The target is prefoldin subunit alpha from Candidatus Pacearchaeota.

Target sequence: MKEKNEIDAEKIFQLKLFEKRINELQQQIQVIEEKINEIEYLKNGLDEIENSNDKEILSQIGPGIFVKTKLIENKKVFVDIGSKNICEKSIEEAKEFLTRQIKKIRDVREELVEEIEKIIKNLQEGKF

Starting nanobody, numbered sequentially along the chain: EVQLVESGGGLVQAGGSLRLSCVASGITLNRYENAWYRQPPGNERDWVATIKRDDTSPADSVKGRFTVSRDNAKNTLYLQMNSLEPEDTATYYCWDDLLMIWGQGTLVTVSS

Co-folded model of the target and the binder:
Amino acid sequence: MKEKNEIDAEKIFQLKLFEKRINELQQQIQVIEEKINEIEYLKNGLDEIENSNDKEILSQIGPGIFVKTKLIENKKVFVDIGSKNICEKSIEEAKEFLTRQIKKIRDVREELVEEIEKIIKNLQEGKF
Amino acid sequence: EVQLVESGGGLVQAGGSLRLSCVASGITLNRYENAWYRQPPGNERDWVATIKRDDTSPADSVKGRFTVSRDNAKNTLYLQMNSLEPEDTATYYCWDDLLMIWGQGTLVTVSS
């Protein structure tokens, strides 16, 4: 039979492991939430292009340096999909692609949240 | 920082075998989809194999010779390459579909 001090030390160690695991999961959630925000910002930019009647935009040519340009085409974009080939897509096709990506990320976020909830439930019930 | 780092490339004779590794840091590997791509010298990047949950799909050109797998405990994606041919010479890239990120690549050279 373990002494009381050994049992207390084992409990403290296990609580630290659970705390570390929760922190790791929360960090992963933050990373994927930042990706969702990035993708939503990109979708808003596609809407601005599609809805632009002015056709004049500021185009970045380097860090902090922009030139005023005229938009030649506001119904299509060119997307790099991970190959040397740049793929032409309509604004709507690009938005559909990005919307599907957000759904994938949200599903993973839900799995991470459920894992945290499981750990918290086990801690509240004293199951370690 | 989120990174994918490939390793295991090198020079091998035709008929030989290599195992490539892709270690993820800063994120758990995609519970939905991860893949291997390759870029032969002077050519476009080609799809090699995909793992989605527990389902794997090789490209026709590597079916029966290459096997993709994932070790979640080590946060690592693997590509086992058997019966290598000179046409398999390429830089091999790891891809995470969730974050849409690539690794830096690892060079595989297959000599005749």
């Amino acid at each position: 039979m373990k002494e009381k001090n050994e049992i207390d030390a084992e409990k403290i160690f296990q609580l630290k492991l659970f705390e570390k695991r929760i922190n790791e999961l929360q960090q992963q959630i933050q990373v994927i939430e930042e990706k969702i925000n990035e993708i939503e910002y990109l979708k808003n930019g596609l809407d601005e292009i599609e809805n632009s009647n002015d056709k004049e935009i500021l185009s970045q040519i380097g860090p902090g340096i922009f030139v005023k340009t005229k938009l030649i085409e506001n119904k299509k974009v060119f997307v790099d999909i991970g190959s040397k080939n740049i793929c032409e897509k309509s604004i709507e096709e690009a938005k559909e692609f990005l919307t599907r990506q957000i759904k994938k990320i949200r599903d993973v976020r839900e799995e991470l949240v459920e894992e945290i909830e499981k750990i918290i439930k086990n801690l509240q019930e004293g199951k370690f | 920082e989120v990174q994918l780092v490939e390793s295991g490339g090198g020079l091998v004779q035709a008929g030989g075998s290599l195992r490539l590794s892709c270690v993820a840091s800063g994120i758990t590997l995609n519970r939905y989809e991860n893949a291997w791509y390759r870029q032969p010298p002077g050519n476009e990047r080609d799809w090699v194999a995909t793992i989605k949950r527990d389902d794997t799909s090789p490209a026709d050109s590597v079916k029966g010779r290459f096997t993709v797998s994932r070790d979640n405990a080590k946060n690592t994606l693997y590509l086992q390459m058997n019966s290598l041919e000179p046409e398999d010479t390429a830089t091999y890239y790891c891809w995470d579909d969730l974050l849409m990120i690539w690794g830096q690549g690892t060079l595989v050279t297959v000599s005749s």

All structures here are modelled, and every change in binding is a computer's assessment of a modelled interface, not a measurement.

## Trial 1: T28E

The binder's T28, in CDR1, forms a hydrogen bond with the target's Q28. What happens when it becomes a longer, negatively charged glutamate?

Predicted affinity is higher, and T28E enters the running best. The glutamate still hydrogen-bonds to the target's Q28, rests against it and adds a salt bridge to R21. Engaging more of this helix probably accounts for the gain.

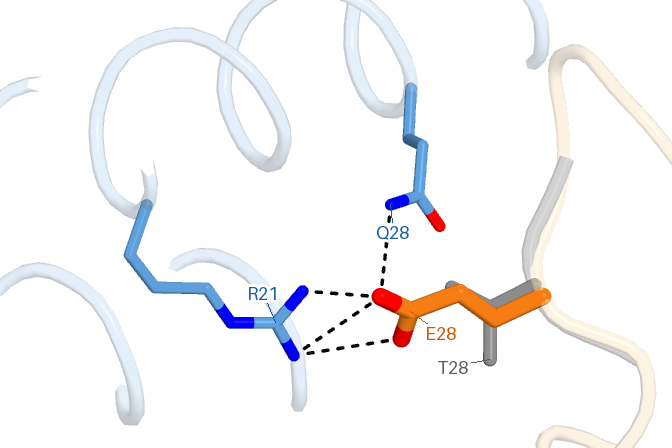
T28E beside the target's R21 and Q28, with the old side chain gray, the new one orange and target residues blue. Only one of the repeated predictions is pictured each time, with dashes for its possible hydrogen bonds; some don't hold up in repeat predictions, and the text doesn't count them.

## Trial 2: Y32F

Also in CDR1, the binder's Y32 lies against the target's K104. Does removing its hydroxyl group matter?

Predicted binding is about the same, so tyrosine stays. Phenylalanine meets the same lysine, which suggests that the hydroxyl adds little.

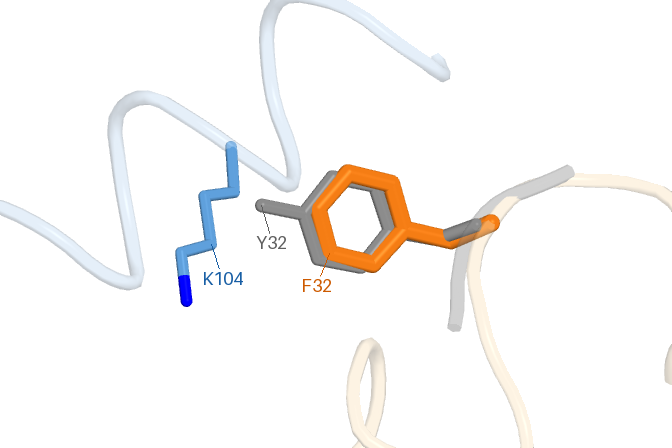
Y32F with the target's K104.

## Trial 3: E28Y

The binder's E28 pairs with the target's R21 and hydrogen-bonds to Q28. How does an uncharged tyrosine compare?

Predicted affinity is essentially unchanged, and the running best keeps E28. Tyrosine gives up the salt bridge but hydrogen-bonds to the target's E24 and leans on Q28, while the binder's Y32 reaches the target's V108. One set of contacts seems to substitute for another.

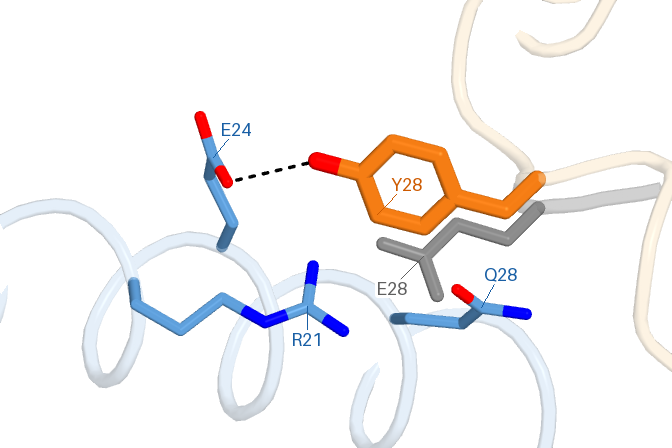
E28Y with the target's R21, E24 and Q28.

## Trial 4: L99Y

In CDR3, the binder's L99 nestles against the target's K35 and shares a backbone hydrogen bond with it. What does an aromatic ring do here?

The design is predicted to bind more weakly, so leucine remains. Tyrosine keeps the backbone bond but lies against the target's V31 and I32 instead of K35, and the binder's W102 gains a hydrogen bond to the target's D80. These contacts do not clearly explain the loss, though a rigid ring may fit less well than an aliphatic chain.

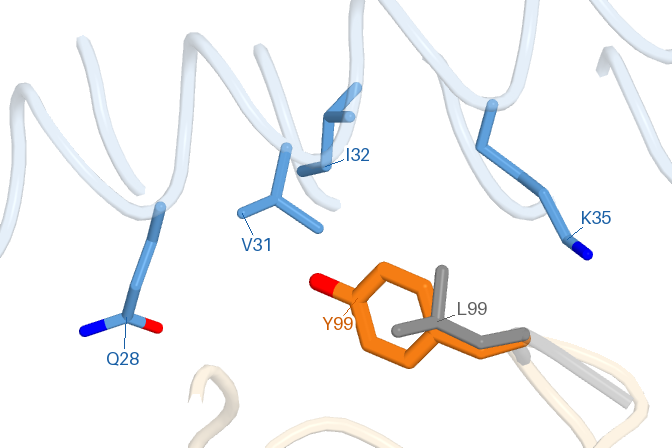
L99Y with the target's Q28, V31, I32 and K35.

## Trial 5: E28W

The binder's E28 still links the target's R21 and Q28. What if the bulk of tryptophan replaces its charge?

Predicted binding holds level, and the edit is set aside. The ring spreads across the target's R21, E24, L25 and L112, and a backbone hydrogen bond to Q28 survives. The binder's Y32 also shifts from the target's K104 to V108. Broad surface contact apparently makes up for the missing salt bridge.

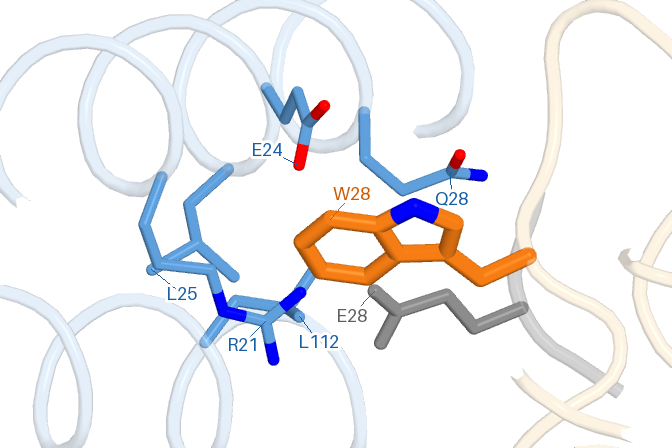
E28W with the target's R21, E24, L25, Q28 and L112.

## Trial 6: L98I

The binder's L98, in CDR3, touches the target's K104, I105 and V108 and has a backbone hydrogen bond with Q101. Does moving the side chain's branch point make a difference?

There is no real change in predicted affinity, and L98 stays. Isoleucine keeps these contacts except V108, which the binder's Y32 takes up as it leaves K104. The binder's R31 also gains a salt bridge to the target's E111. The hydrophobic patch stays covered, which may be what counts.

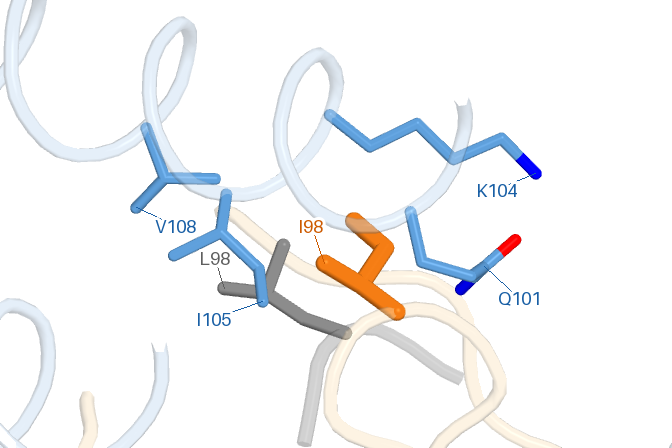
L98I with the target's Q101, K104, I105 and V108.

## Trial 7: G26S

The binder's G26, in CDR1, only grazes the target's Q28 and V31. What comes of giving it a small polar side chain?

Predicted binding is much as before, so glycine is retained. Serine is just as peripheral, and a new hydrogen bond from the binder's W102 to the target's D80 brings no evident benefit.

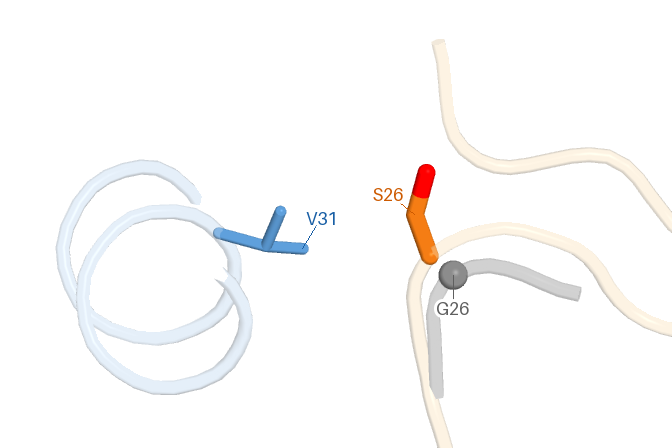
G26S near the target's V31.

## Trial 8: G26Q

Glutamine has a much longer reach. How does it fare in place of the same glycine, on the fringe of the target's Q28 and V31?

It leaves predicted affinity about where it was and is not adopted. Glutamine also merely brushes those residues, and the bond between the binder's W102 and the target's D80 reappears. This position probably lies too far out to contribute much.

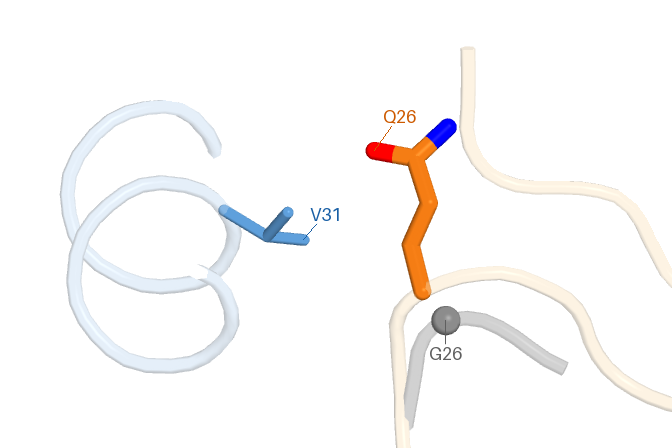
G26Q near the target's V31.

## Trial 9: Y32L

In the running best, the ring of the binder's Y32 rests on the target's K104. What follows if a smaller, aliphatic leucine takes its place?

This edit is predicted to boost binding, and the running best becomes T28E/Y32L. Leucine touches both K104 and V108 of the target. Elsewhere, the binder's I27 meets the target's Q28, while its framework Y37 hydrogen-bonds to the backbone of the target's S83 and lies against K84. In exchange, the binder's R53 loses a salt bridge to the target's E111, and the binder's L98 loses its links to Q101 and K104.

Tyrosine has reached V108 in earlier trials without a gain, so that contact alone is an unlikely explanation. Removing the ring may let the whole nanobody settle more snugly.

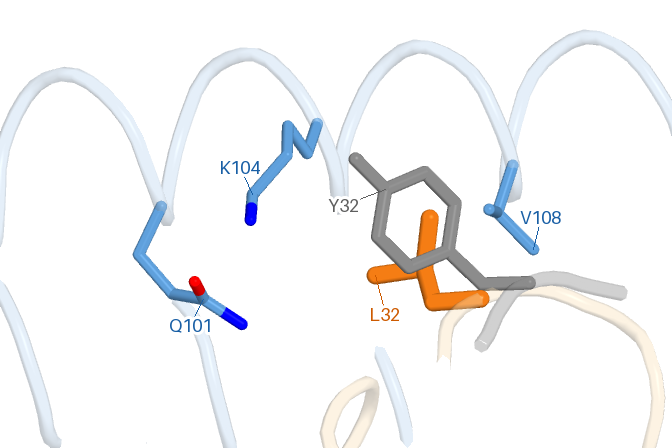
Y32L with the target's Q101, K104 and V108.

## Trial 10: K52H

The binder's K52, in CDR2, has no lasting contact with the target. Does exchanging it for histidine have any effect?

Predicted binding is unmoved, and lysine stays. Histidine finds no stable partner either, as expected of a position away from the interface.

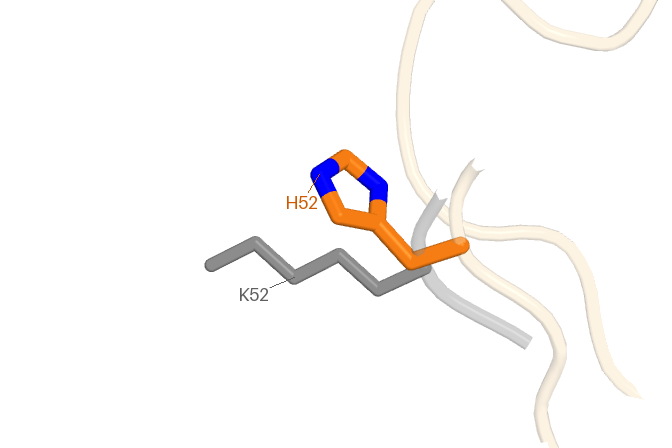
K52H, with no target residue near enough to be drawn.

## Trial 11: L99M

The binder's L99 now lies against the target's V31 as well as K35, with its backbone hydrogen bond intact. How does an unbranched methionine compare?

Predicted affinity is similar, so the running best stands. Methionine reproduces leucine's contacts, although the binder's V2 and Y37 slip off the target's V31 and K84, respectively. Either flexible, nonpolar chain seems to suit the valine and the hydrocarbon stem of K35.

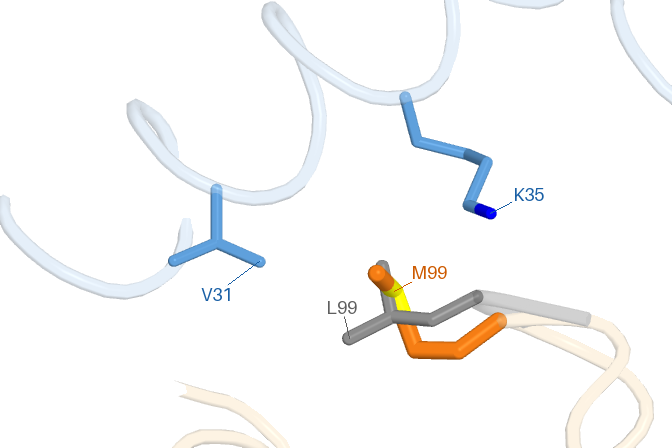
L99M with the target's V31 and K35.

## Trial 12: M100V

The binder's M100, in CDR3, reaches the target's I39, I81 and Q101. What happens when valine keeps the position hydrophobic but shortens it?

Predicted binding is weaker, and methionine is kept. Valine only skims the target's Q101, and the binder's W95 and Y37 lose touch with the target's I81 and K84, respectively. Length probably matters here, both for reaching the isoleucines and for holding the target's loop close.

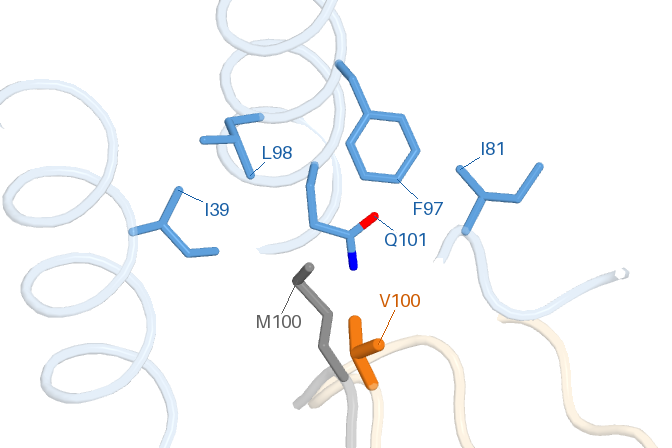
M100V with the target's I39, I81, F97, L98 and Q101.

## Trial 13: L98M

In the running best, the binder's L98 sits among the target's I32, I105 and V108. What does methionine make of this hydrophobic site?

The two designs are predicted to bind about equally, so leucine stays. Methionine holds I32 and V108 but lets go of I105. Together with the isoleucine result, this suggests that the site accepts several nonpolar shapes of similar size.

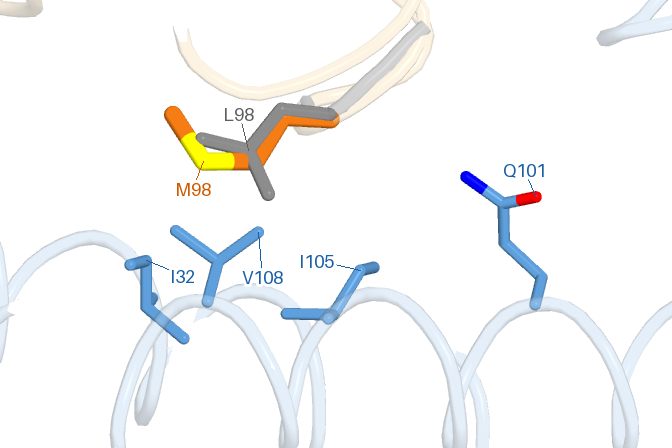
L98M with the target's I32, Q101, I105 and V108.

## Trial 14: E28D

The binder's E28 bonds with the target's R21 and Q28, but also sits near the like charge of E24. Does a shorter acid change the balance?

Predicted affinity stays comparable, and glutamate remains. Aspartate preserves the salt bridge and the hydrogen bonding to Q28 while avoiding E24. That repulsion therefore seems to cost little, and either acid can reach the arginine.

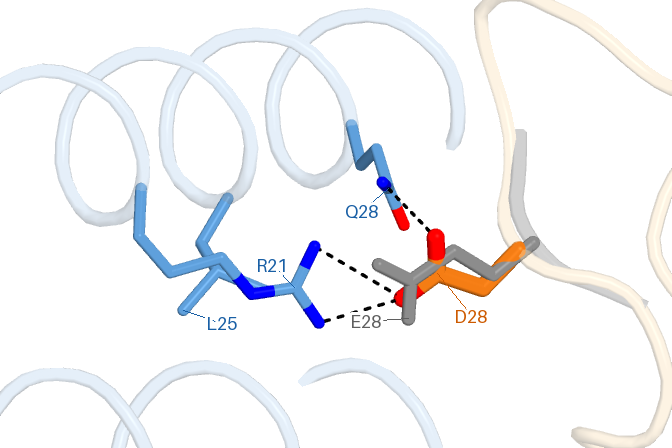
E28D with the target's R21, L25 and Q28.

## Trial 15: R31N

The binder's R31, in CDR1, forms a salt bridge with the target's E115 and lies along V108, yet comes close to the positive R21. How does a short, neutral asparagine perform?

The swap is predicted to diminish binding and is dropped. Asparagine makes no lasting contact, and the binder's Y37 leaves the target's K84. New hydrogen bonds from the binder's E28 and W102 to the target's Q28 and D80 do not compensate. Arginine's reach and charge pairing probably outweigh its repulsion from R21.

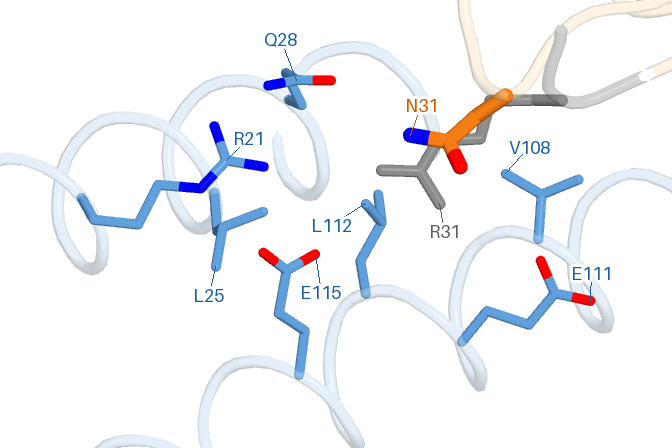
R31N with the target's R21, L25, Q28, V108, E111, L112 and E115.

## Trial 16: L99N

The binder's L99 covers the target's V31 and K35. What happens with asparagine, which is similar in shape but polar?

Predicted affinity is far lower, so leucine stays. Asparagine scarcely reaches K35, and the backbone hydrogen bond is gone. The binder's V2 and I27 also part from the target's V31 and Q28, although its R53 and W102 gain contacts with the target's E111 and I81. An amide is probably a poor match for this nonpolar surface, and losing the fit seems to unsettle the neighbouring contacts.

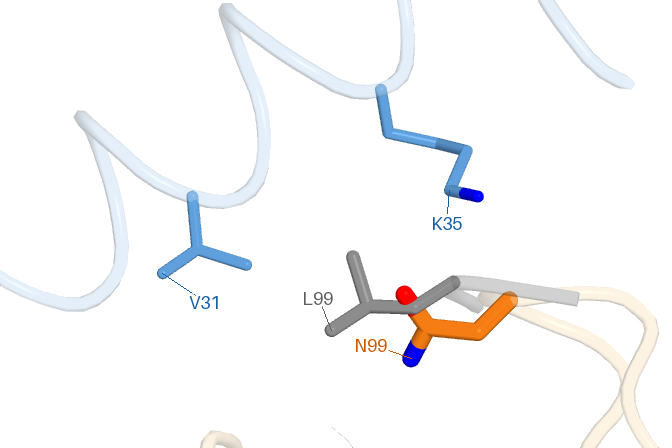
L99N with the target's V31 and K35.

## Trial 17: L99R

Arginine offers a long chain with a positive tip. What does it do in place of the binder's L99, against the target's V31 and K35?

The design is predicted to bind much more weakly and is discarded. The backbone hydrogen bond persists, but the side chain no longer rests on either residue, and the binder's L98 comes away from the target's I32. Lost hydrophobic contact is the likely cause, perhaps compounded by a positive charge near the lysine.

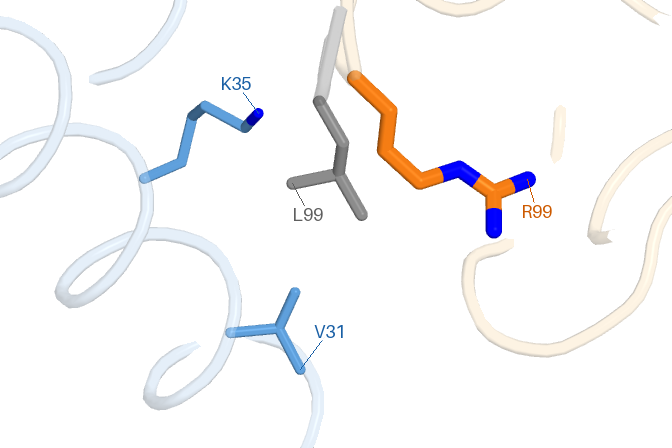
L99R with the target's V31 and K35.

## Trial 18: D97R

In CDR3, the binder's D97 makes a salt bridge with the target's K104 and a backbone hydrogen bond with Q101. What is the effect of reversing its charge?

Predicted binding is weaker, and aspartate is retained. Both bonds disappear, and arginine puts a like charge beside K104. The binder's I27, L32 and Y37 also lose their hold on the target's Q28, K104 and K84, respectively. Turning attraction into repulsion probably loosens the wider interface.

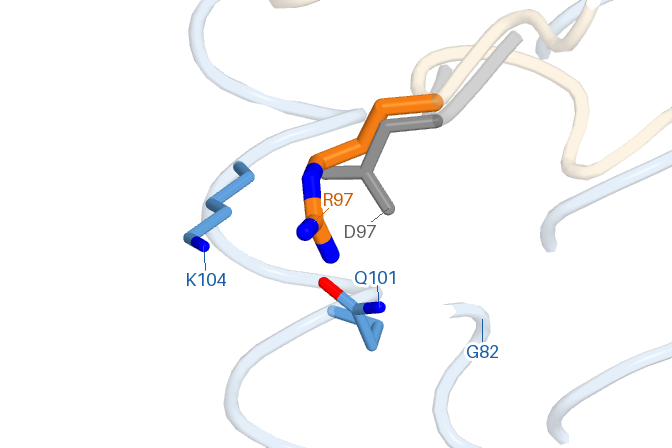
D97R with the target's G82, Q101 and K104.

## Trial 19: I27Y

The binder's I27, in CDR1, leans against the target's Q28. How does a larger, aromatic tyrosine fare there?

Predicted affinity shows no clear change, so isoleucine stays. Tyrosine makes only glancing contact with Q28, while the binder's E28 gains a backbone hydrogen bond to it. Either that offsets the loss or the isoleucine contact is a minor one.

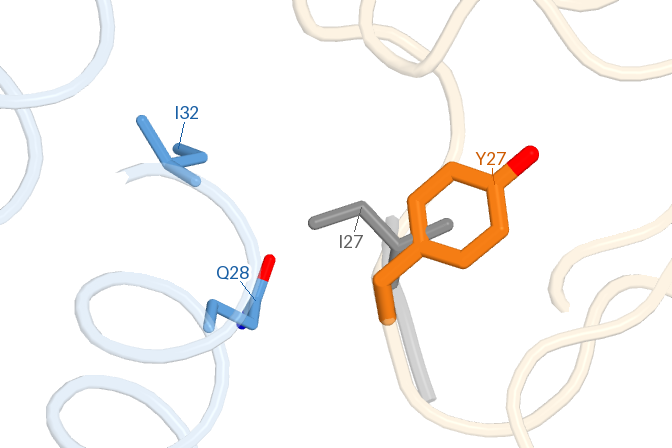
I27Y with the target's Q28 and I32.

## The resulting design

The best design overall is T28E/Y32L. It is predicted to bind much more tightly than the starting nanobody, though its interface is modelled with only moderate confidence.

Final sequence: EVQLVESGGGLVQAGGSLRLSCVASGIELNRLENAWYRQPPGNERDWVATIKRDDTSPADSVKGRFTVSRDNAKNTLYLQMNSLEPEDTATYYCWDDLLMIWGQGTLVTVSS

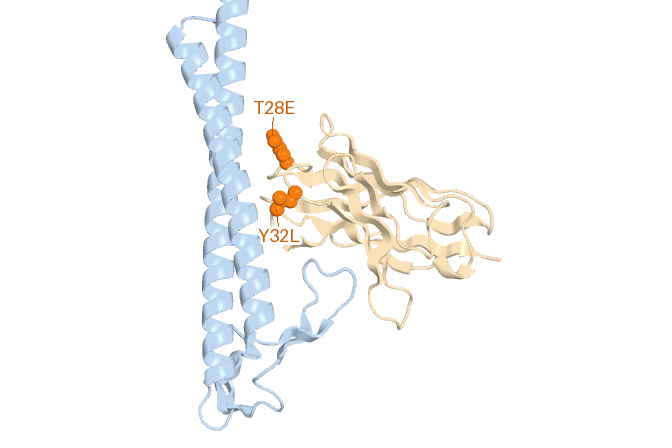
The final complex, with the target pale blue, the binder pale orange and the side chains that differ from the start as orange spheres.

## What this target wants

The predictions favor a hydrophobic CDR3 flanked by well-matched charges. Binder position 99 is especially sensitive: leucine or methionine suits the target's V31 and K35, tyrosine weakens predicted binding, and asparagine or arginine weakens it greatly. Position 100 favors methionine's reach toward the target's I39 and I81 over a short valine. Position 98 accepts leucine, isoleucine or methionine near the target's I105 and V108. At position 32, leucine is preferred to an aromatic ring beside the target's K104 and V108.

Around this core, the predictions favor an acid at binder position 97 facing the target's K104, and arginine at position 31 reaching the target's E115. Reversing the first charge or trading the second for a short, neutral residue is best avoided. Position 28 does better when it engages the target's helix beyond Q28, either as an acid paired with R21 or as a large aromatic reaching E24. The edits tried at binder positions 26, 27 and 52 make little predicted difference. The binder's Y37, R45, W47 and W95 contact the target's loop from D80 to K84 in the final model, but their preferences remain untested.